Biochemist: The target is a YtkA-like domain-containing protein: MARPMDVEITLMDGTKAFIPQDVFNRGNIPEKPEAVIGNAVKGSGSPVFRVNTSADMNGEWEFVVAQNILKFKVTYK

The starting antibody Fv, numbered sequentially along each chain, is: VH: QVQLVQSGAEVKKPGASVKVSCKAFGYTSKNNVTHWVRQAPGQGLEWVGWINLDDGETNYAQKFQGRVTMTRDTSISTAYMELSRLRSDDTAVYYCARPESFLRGFAIWGQGTMVTVSS VL: DIQMTQSPSSVSASVGDRVTIACRASESVNMILNWYQQRPGKAPQLLIYAATNLQSGVPSRFSGSGSGTDFTLTINSLQPEDFATYYCQQTVSRQLTFGGGTKLEIK

The predicted pose of the binder on its target:
Amino acid sequence: MARPMDVEITLMDGTKAFIPQDVFNRGNIPEKPEAVIGNAVKGSGSPVFRVNTSADMNGEWEFVVAQNILKFKVTYK
Amino acid sequence: QVQLVQSGAEVKKPGASVKVSCKAFGYTSKNNVTHWVRQAPGQGLEWVGWINLDDGETNYAQKFQGRVTMTRDTSISTAYMELSRLRSDDTAVYYCARPESFLRGFAIWGQGTMVTVSS
Amino acid sequence: DIQMTQSPSSVSASVGDRVTIACRASESVNMILNWYQQRPGKAPQLLIYAATNLQSGVPSRFSGSGSGTDFTLTINSLQPEDFATYYCQQTVSRQLTFGGGTKLEIK
Repeated sequence: MARPMDVEITLMDGTKAFIPQDVFNRGNIPEKPEAVIGNAVKGSGSPVFRVNTSADMNGEWEFVVAQNILKFKVTYK
Repeated sequence: QVQLVQSGAEVKKPGASVKVSCKAFGYTSKNNVTHWVRQAPGQGLEWVGWINLDDGETNYAQKFQGRVTMTRDTSISTAYMELSRLRSDDTAVYYCARPESFLRGFAIWGQGTMVTVSS
Repeated sequence: DIQMTQSPSSVSASVGDRVTIACRASESVNMILNWYQQRPGKAPQLLIYAATNLQSGVPSRFSGSGSGTDFTLTINSLQPEDFATYYCQQTVSRQLTFGGGTKLEIK
């Protein structure tokens, strides 16, 4: 089981959102955020992520094109 | 609803600096990013940069790197843009603007601040 | 940087006309393309975000289309308040850029 974490992305326009942790734990196999996001940006993974405006997933949902991610930050709990 | 109110017009000499303020009124969203956009007389819109008021992170247009500094005072919901070593082609209206939410474009604009740089 | 080229730079039209304004990116911006209207002496106003989505309060005679590098703003049945300058904008790259603008004038 992957250690609990928040994955915050910053988009090119400076706005922020969160990728749900289950994106990095598909089929109960933990994956590193940098690998999943890196592959998506290079075009070899999912082209989009479903993200939430809040770390607790209680905000608004949107899809984000991977190429629009400026950077991301992982905070382990 | 959020309103952005900017500081008043400025007249400066070449070589001086100018600091424009942008105060937000109304309900604060989670995405607290302020962009700066300028427009020289009779010209188009030119993006200057953004500042995230929550953490102070900035991103500047390459053209202004080294001359622009964006800061904030979160206690009064205010963003600042300072442009140094002014020259006559910096004469423009300077707007602050912000998105309502992520990925939504700039839905909220200040009224603009005219900065005139003349000898 | 991604250069945004608008065409035409100006257009003359009459009330009731249909007008199309093109915006071309020098490289793909996917759907991350916004349109703004600026009336003389006023701040810009957001019309369309993400290429096709009408901002709240914008009349339905405005529509956006396109993806990748080629985008179009369409105004159906022009009204007097539509005579303004229109700008496209990409926010997909670290260097956000606007198009050069299209001035829509009354004939």

Structural biologist: All structures and binding outcomes here are computed predictions, with no measurements behind them.

Biochemist: How would you classify VH F102Y: enhancing, neutral or detrimental?

Structural biologist: Neutral, by prediction. In CDR-H3, phenylalanine lies against target L11, T15, A17, V51, T53, E62 and V64. Tyrosine keeps L11, E62 and V64 and adds a hydrogen bond to target N68, which may offset the lost packing. The starting Fv remains the working design.

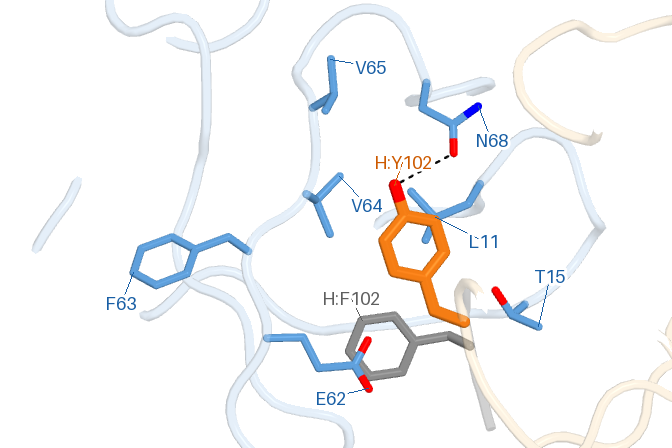
VH F102Y, with the old side chain gray, the new one orange, and target residues including L11, E62, V64 and N68 blue. The close-ups each come from a single predicted structure, whose polar contacts are dashed; the text follows the consensus of the predictions, so the two can differ.

Biochemist: Would you expect VL R94T to loosen the binder's hold?

Structural biologist: Yes, the predicted hold loosens. This CDR-L3 arginine rests against target L70, and threonine may be too short to reach it. That is an inference, since the variant cannot be placed reliably on the target.

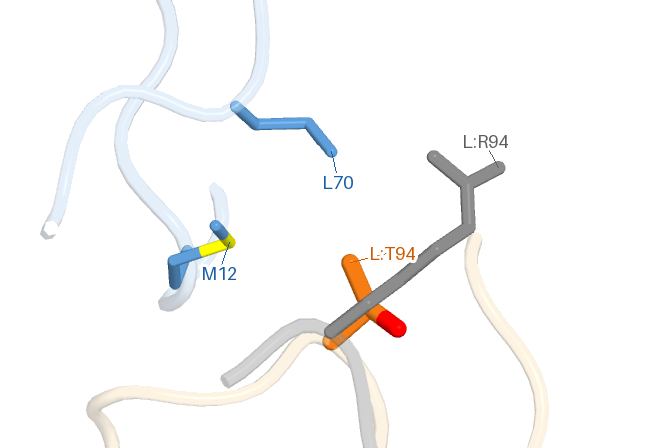
VL R94T beside target M12 and L70.

Biochemist: Does VH R104F with VL V92Y hurt or help binding?

Structural biologist: Neither, in the model. VH 104 gives up its salt bridge to target E62, while VL 92 goes from grazing the surface to contacting target Q67 and making a backbone hydrogen bond to N68. VH N31 also loses its bond to the target K16 backbone, and VH V33 its contact with target T15. Gains and losses may cancel, and neither mutation is kept.

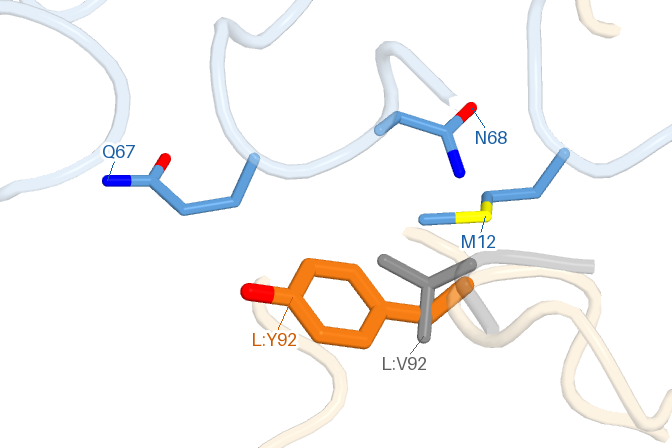
VL V92Y with target M12, Q67 and N68.

Biochemist: What class of effect does VH W50E have on affinity?

Structural biologist: A detrimental one, as predicted by the model. The CDR-H2 tryptophan donates a hydrogen bond to the target M12 backbone and covers D13, G14 and L70. Glutamate offers neither that donor nor a broad ring, and would bring negative charge near target D13. Any of these could matter, but its pose is uncertain.

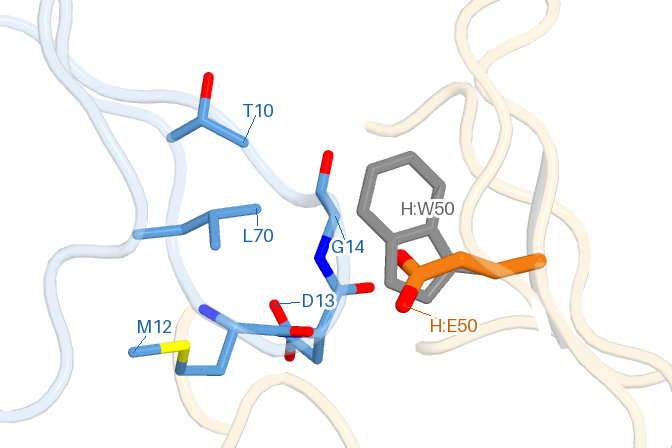
VH W50E laid onto the earlier design's pose, with target M12, D13, G14 and L70.

Biochemist: Should VL T91E with VL L96D weaken the grip?

Structural biologist: Yes, it is expected to weaken. Both original CDR-L3 residues only brush the target, VL T91 at M12 and N68, and VL L96 at M12 and D13. No dependable pose emerges for the variant. Two acids near target D13 could be repelled or costly to strip of water, though their effects cannot be separated.

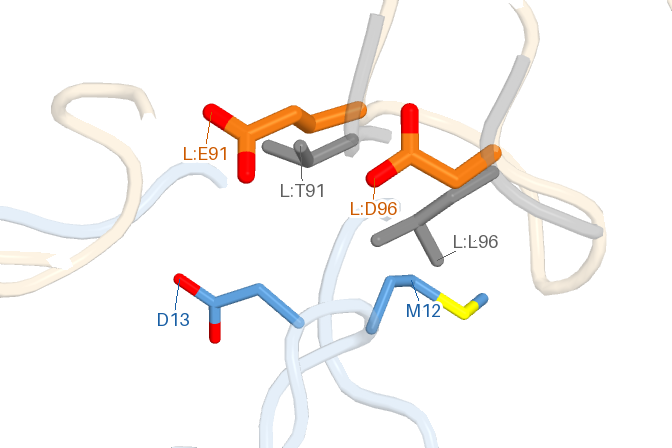
VL T91E and VL L96D near target M12 and D13.

Biochemist: Is VH E57W a help or a hindrance?

Structural biologist: Neither, for predicted binding. This CDR-H2 glutamate forms salt bridges with target K16 and K71. Tryptophan loses both but still leans on K71, so either the bridges are dispensable or the ring compensates. Glutamate stays.

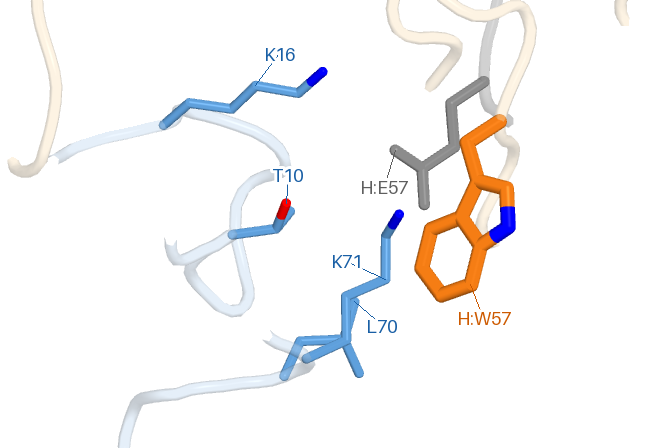
VH E57W with target T10, K16, L70 and K71.

Biochemist: How do you rate VH D55N together with VH R104F?

Structural biologist: Detrimental to computed affinity. The pair removes the charges behind two salt bridges, from VH D55 in CDR-H2 to target K16 and from VH R104 to target E62, and leaves the pose unresolved. VH R104F is tolerated alongside VL V92Y, which casts suspicion on VH D55N, but neither mutation is tested alone.

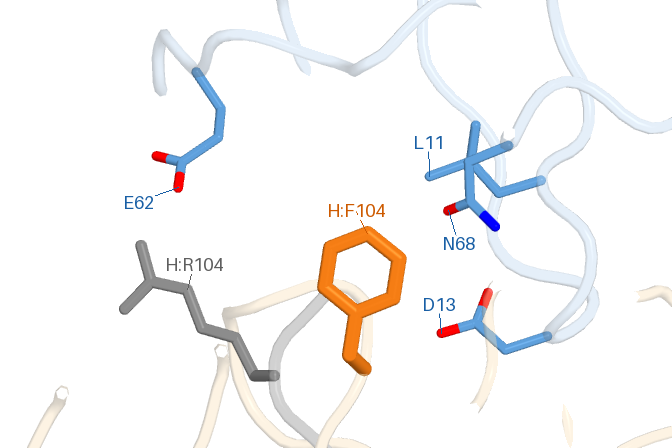
VH R104F laid onto the earlier design's pose, with target L11, D13, E62 and N68.

Biochemist: Would VH N52R loosen the hold?

Structural biologist: No, the modelled hold is about the same. Arginine preserves this CDR-H2 position's hydrogen bond to the target G14 backbone, adds one to T10 and lies along K16. However, its charge sits close to target K16 and K71, and VH D54 replaces VH E57 in a salt bridge to K16. Repulsion may cancel the added contacts, and asparagine stays.

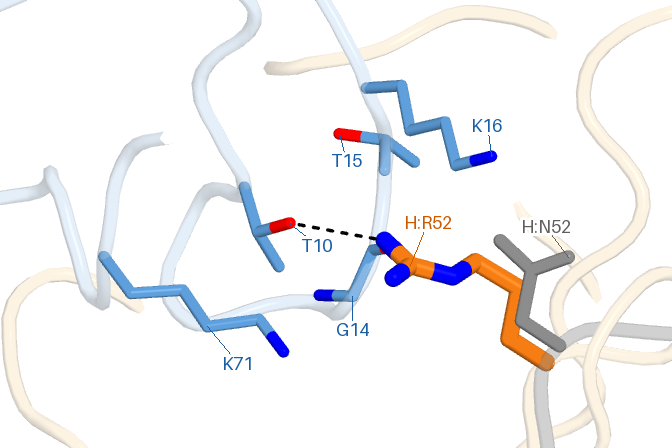
VH N52R among target T10, G14, K16 and K71.

Biochemist: Does VL N30Y hurt or help?

Structural biologist: It helps predicted binding. The CDR-L1 asparagine hardly reaches target V65 and Q67, whereas tyrosine settles against both. The larger ring plausibly covers surface that was left open. VL Y30 joins the working design.

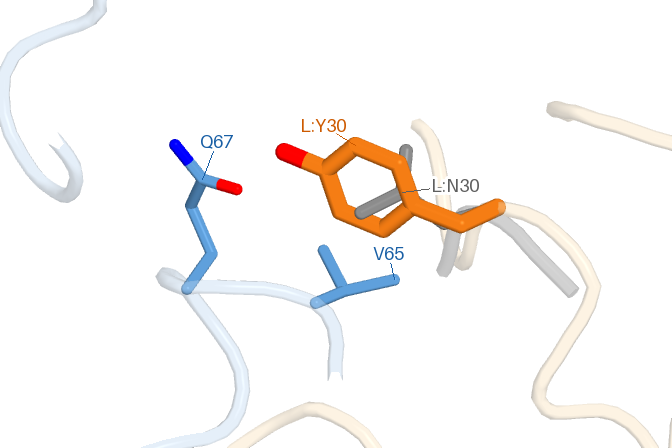
VL N30Y beside target V65 and Q67.

Biochemist: Is VH D55P enhancing, neutral or detrimental?

Structural biologist: Strongly detrimental in the prediction. Proline cannot form the salt bridge to target K16, and its constrained backbone may also distort CDR-H2. Without a trustworthy pose, the two explanations cannot be told apart.

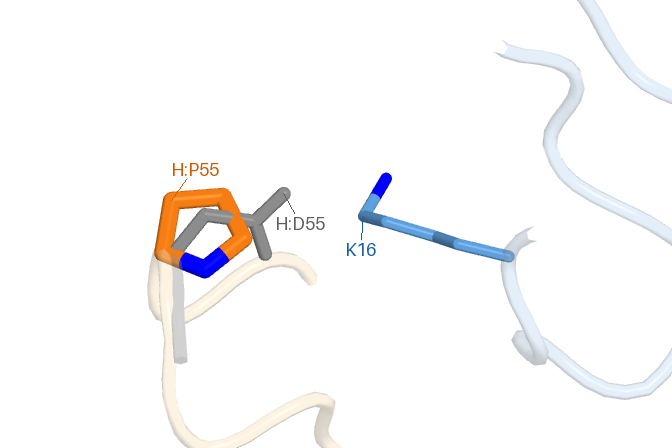
VH D55P with target K16.

Biochemist: Would you expect a looser hold from VL Y30W with VL T91N?

Structural biologist: Yes, it is computed to be looser. Tryptophan keeps target V65 but loses Q67. VL 91 makes a backbone hydrogen bond to target N68 with either side chain, and VH L103 gains one to target D13. Losing Q67 may contribute, but the cost could come from either mutation.

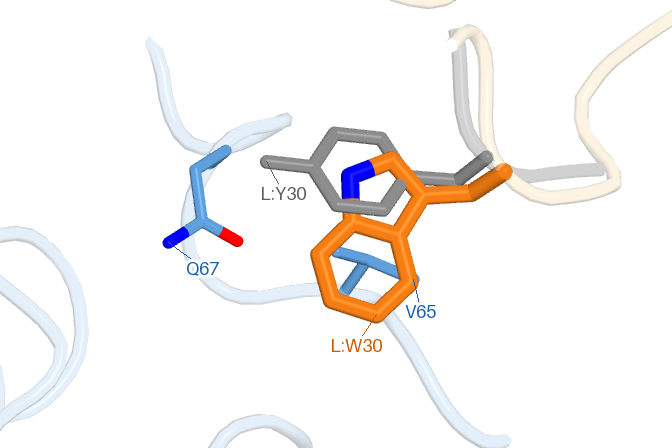
VL Y30W beside target V65 and Q67.

Biochemist: Does binding gain or suffer from VH V33T with VH D55Y?

Structural biologist: It is predicted to suffer greatly. VH V33 in CDR-H1 sits against target G14 and T15, and threonine would make that contact more polar. Tyrosine replaces the acid paired with target K16 by a bulky ring. The pose is uncertain and neither mutation is isolated, although each variant lacking VH D55 has fared worse.

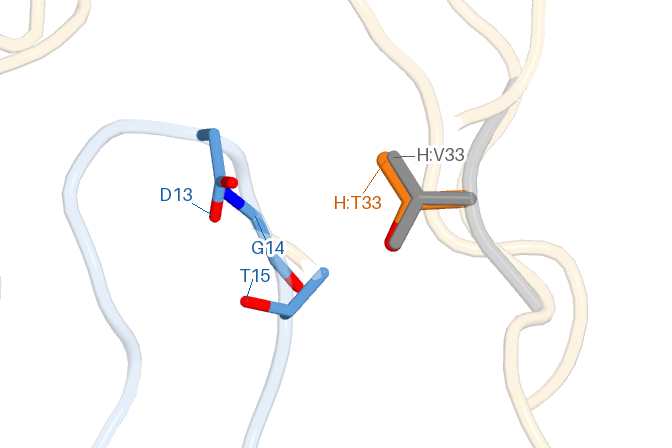
VH V33T laid onto the earlier design's pose, with target D13, G14 and T15.

Biochemist: How would you classify VL R94K?

Structural biologist: Neutral for modelled affinity. Lysine contacts target L70 as arginine does. Given the setback with threonine, this suggests that a long, positively charged side chain suits the position, without showing whether length or charge matters more. Arginine is retained.

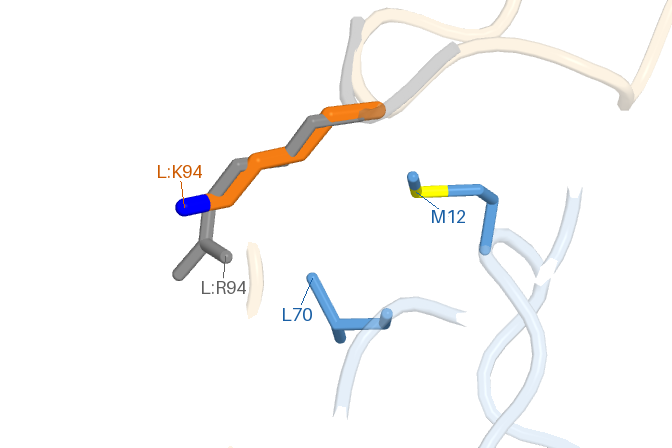
VL R94K beside target M12 and L70.

Biochemist: Should VH F102I loosen the grip?

Structural biologist: No, the predicted grip becomes much tighter. Isoleucine keeps target L11, T15, T53 and E62, gives up V51 and V64, and picks up A17, which phenylalanine no longer touches in the working design. A compact, branched side chain may fit against these strands better than either aromatic ring, though the contacts alone do not explain so large a gain. VH I102 is carried forward.

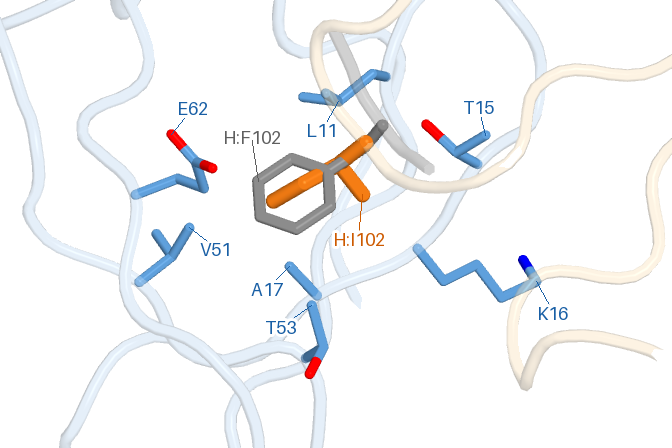
VH F102I among target L11, T15, A17, V51, T53 and E62.

Biochemist: Does VH N31Q with VL V92F hurt or help?

Structural biologist: The pair helps computed binding, and both enter the working design. In CDR-H1, glutamine touches target T15 and bonds to the K16 backbone just as asparagine does. VL F92 retains a backbone hydrogen bond to target N68 and adds packing against the helical Q67 and N68. Elsewhere, VH E57 gains packing against target K71 and VL R94 against target M12, while VH L103 leaves target V64 and VL Y30 leaves target Q67. The new ring is a plausible contributor, but the credit belongs to the pair.

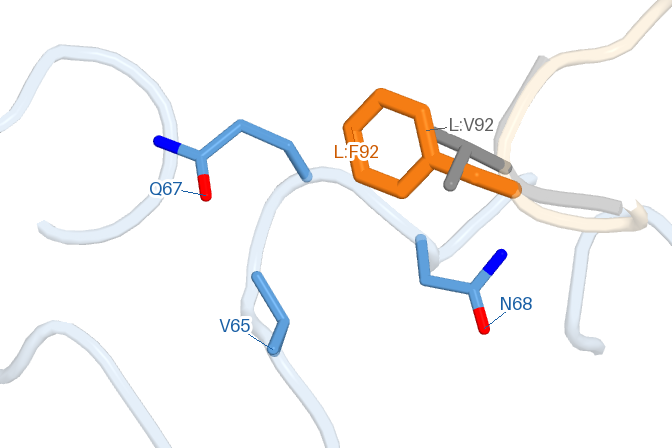
VL V92F with target V65, Q67 and N68.

Biochemist: Where does VL M31N fall: enhancing, neutral or detrimental?

Structural biologist: It is predicted to be neutral. Neither side chain at this CDR-L1 position makes a lasting contact with the target, which probably explains the indifference. Methionine stays.

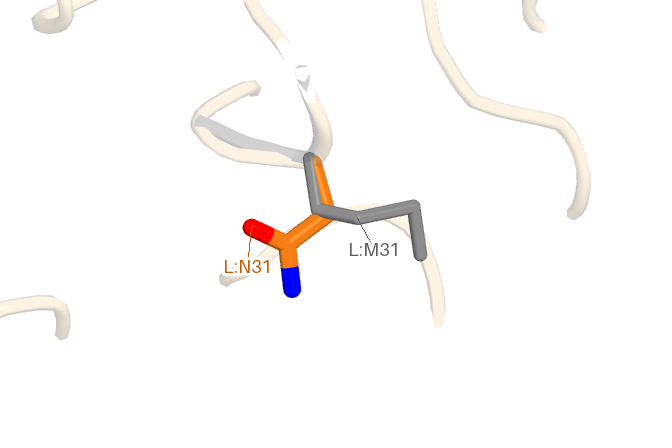
VL M31N, with no target residue near enough to be drawn.

Biochemist: Would reverting with VL Y30N loosen the hold?

Structural biologist: No, the expected hold is essentially unchanged. Both side chains now contact target V65, although VL F92 loses its packing against target N68 in the variant. Tyrosine's earlier advantage may have depended on target Q67, which VL F92 now covers. The working design keeps tyrosine.

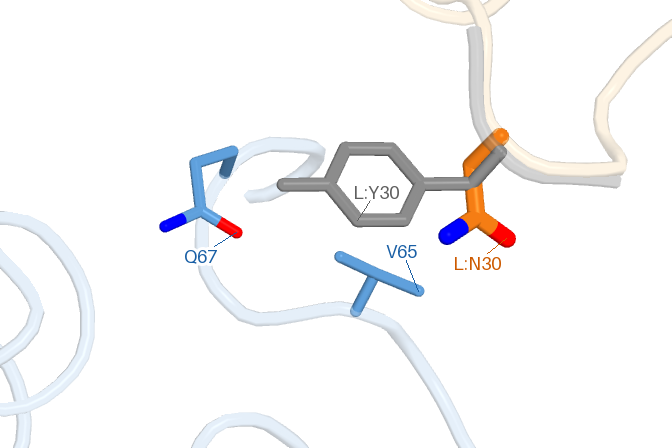
VL Y30N beside target V65 and Q67.

Biochemist: Which design ranks best overall?

Structural biologist: The one carrying VH N31Q, VH F102I, VL N30Y and VL V92F. It has a confidently modelled interface and is predicted to bind far better than the start: VH: QVQLVQSGAEVKKPGASVKVSCKAFGYTSKQNVTHWVRQAPGQGLEWVGWINLDDGETNYAQKFQGRVTMTRDTSISTAYMELSRLRSDDTAVYYCARPESILRGFAIWGQGTMVTVSS VL: DIQMTQSPSSVSASVGDRVTIACRASESVYMILNWYQQRPGKAPQLLIYAATNLQSGVPSRFSGSGSGTDFTLTINSLQPEDFATYYCQQTFSRQLTFGGGTKLEIK

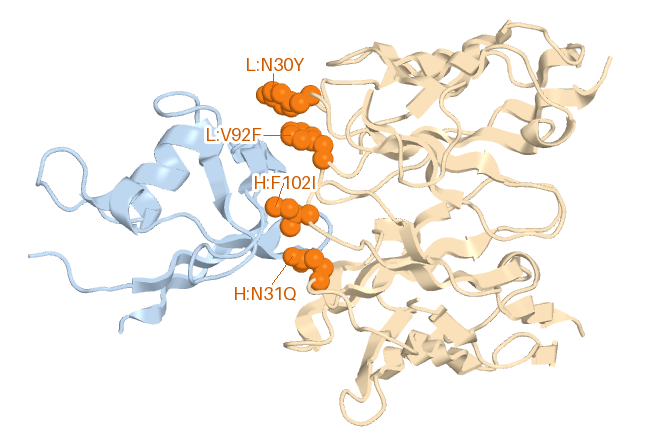
The whole final complex, with the target pale blue, the binder pale orange and the side chains that differ from the start as orange spheres.

Biochemist: What does this target want from a binder?

Structural biologist: The predictions favor a hold on the target's backbone from M12 to K16, where a loop runs into a strand. VH W50, H35, N52 and Q31 hydrogen-bond to target M12, D13, G14 and K16 respectively, and the VH W50 ring adds broad packing. An acid at VH 55 facing target K16 appears important, whereas the salt bridges from VH E57 and VH R104 can be given up in some settings.

At VH 102, facing target L11, T15 and A17, they favor branched, hydrophobic isoleucine over phenylalanine or tyrosine. They also favor arginine or lysine at VL 94 against target L70, and seem to reward an aromatic ring against target Q67, from VL 30 or VL 92 depending on the surrounding residues.

They argue against glutamate at VH 50, threonine at VL 94, paired acids at VL 91 and 96 near target D13, and VL W30 combined with VL N91. Above all, they disfavor variants that replace VH D55, including proline on its own.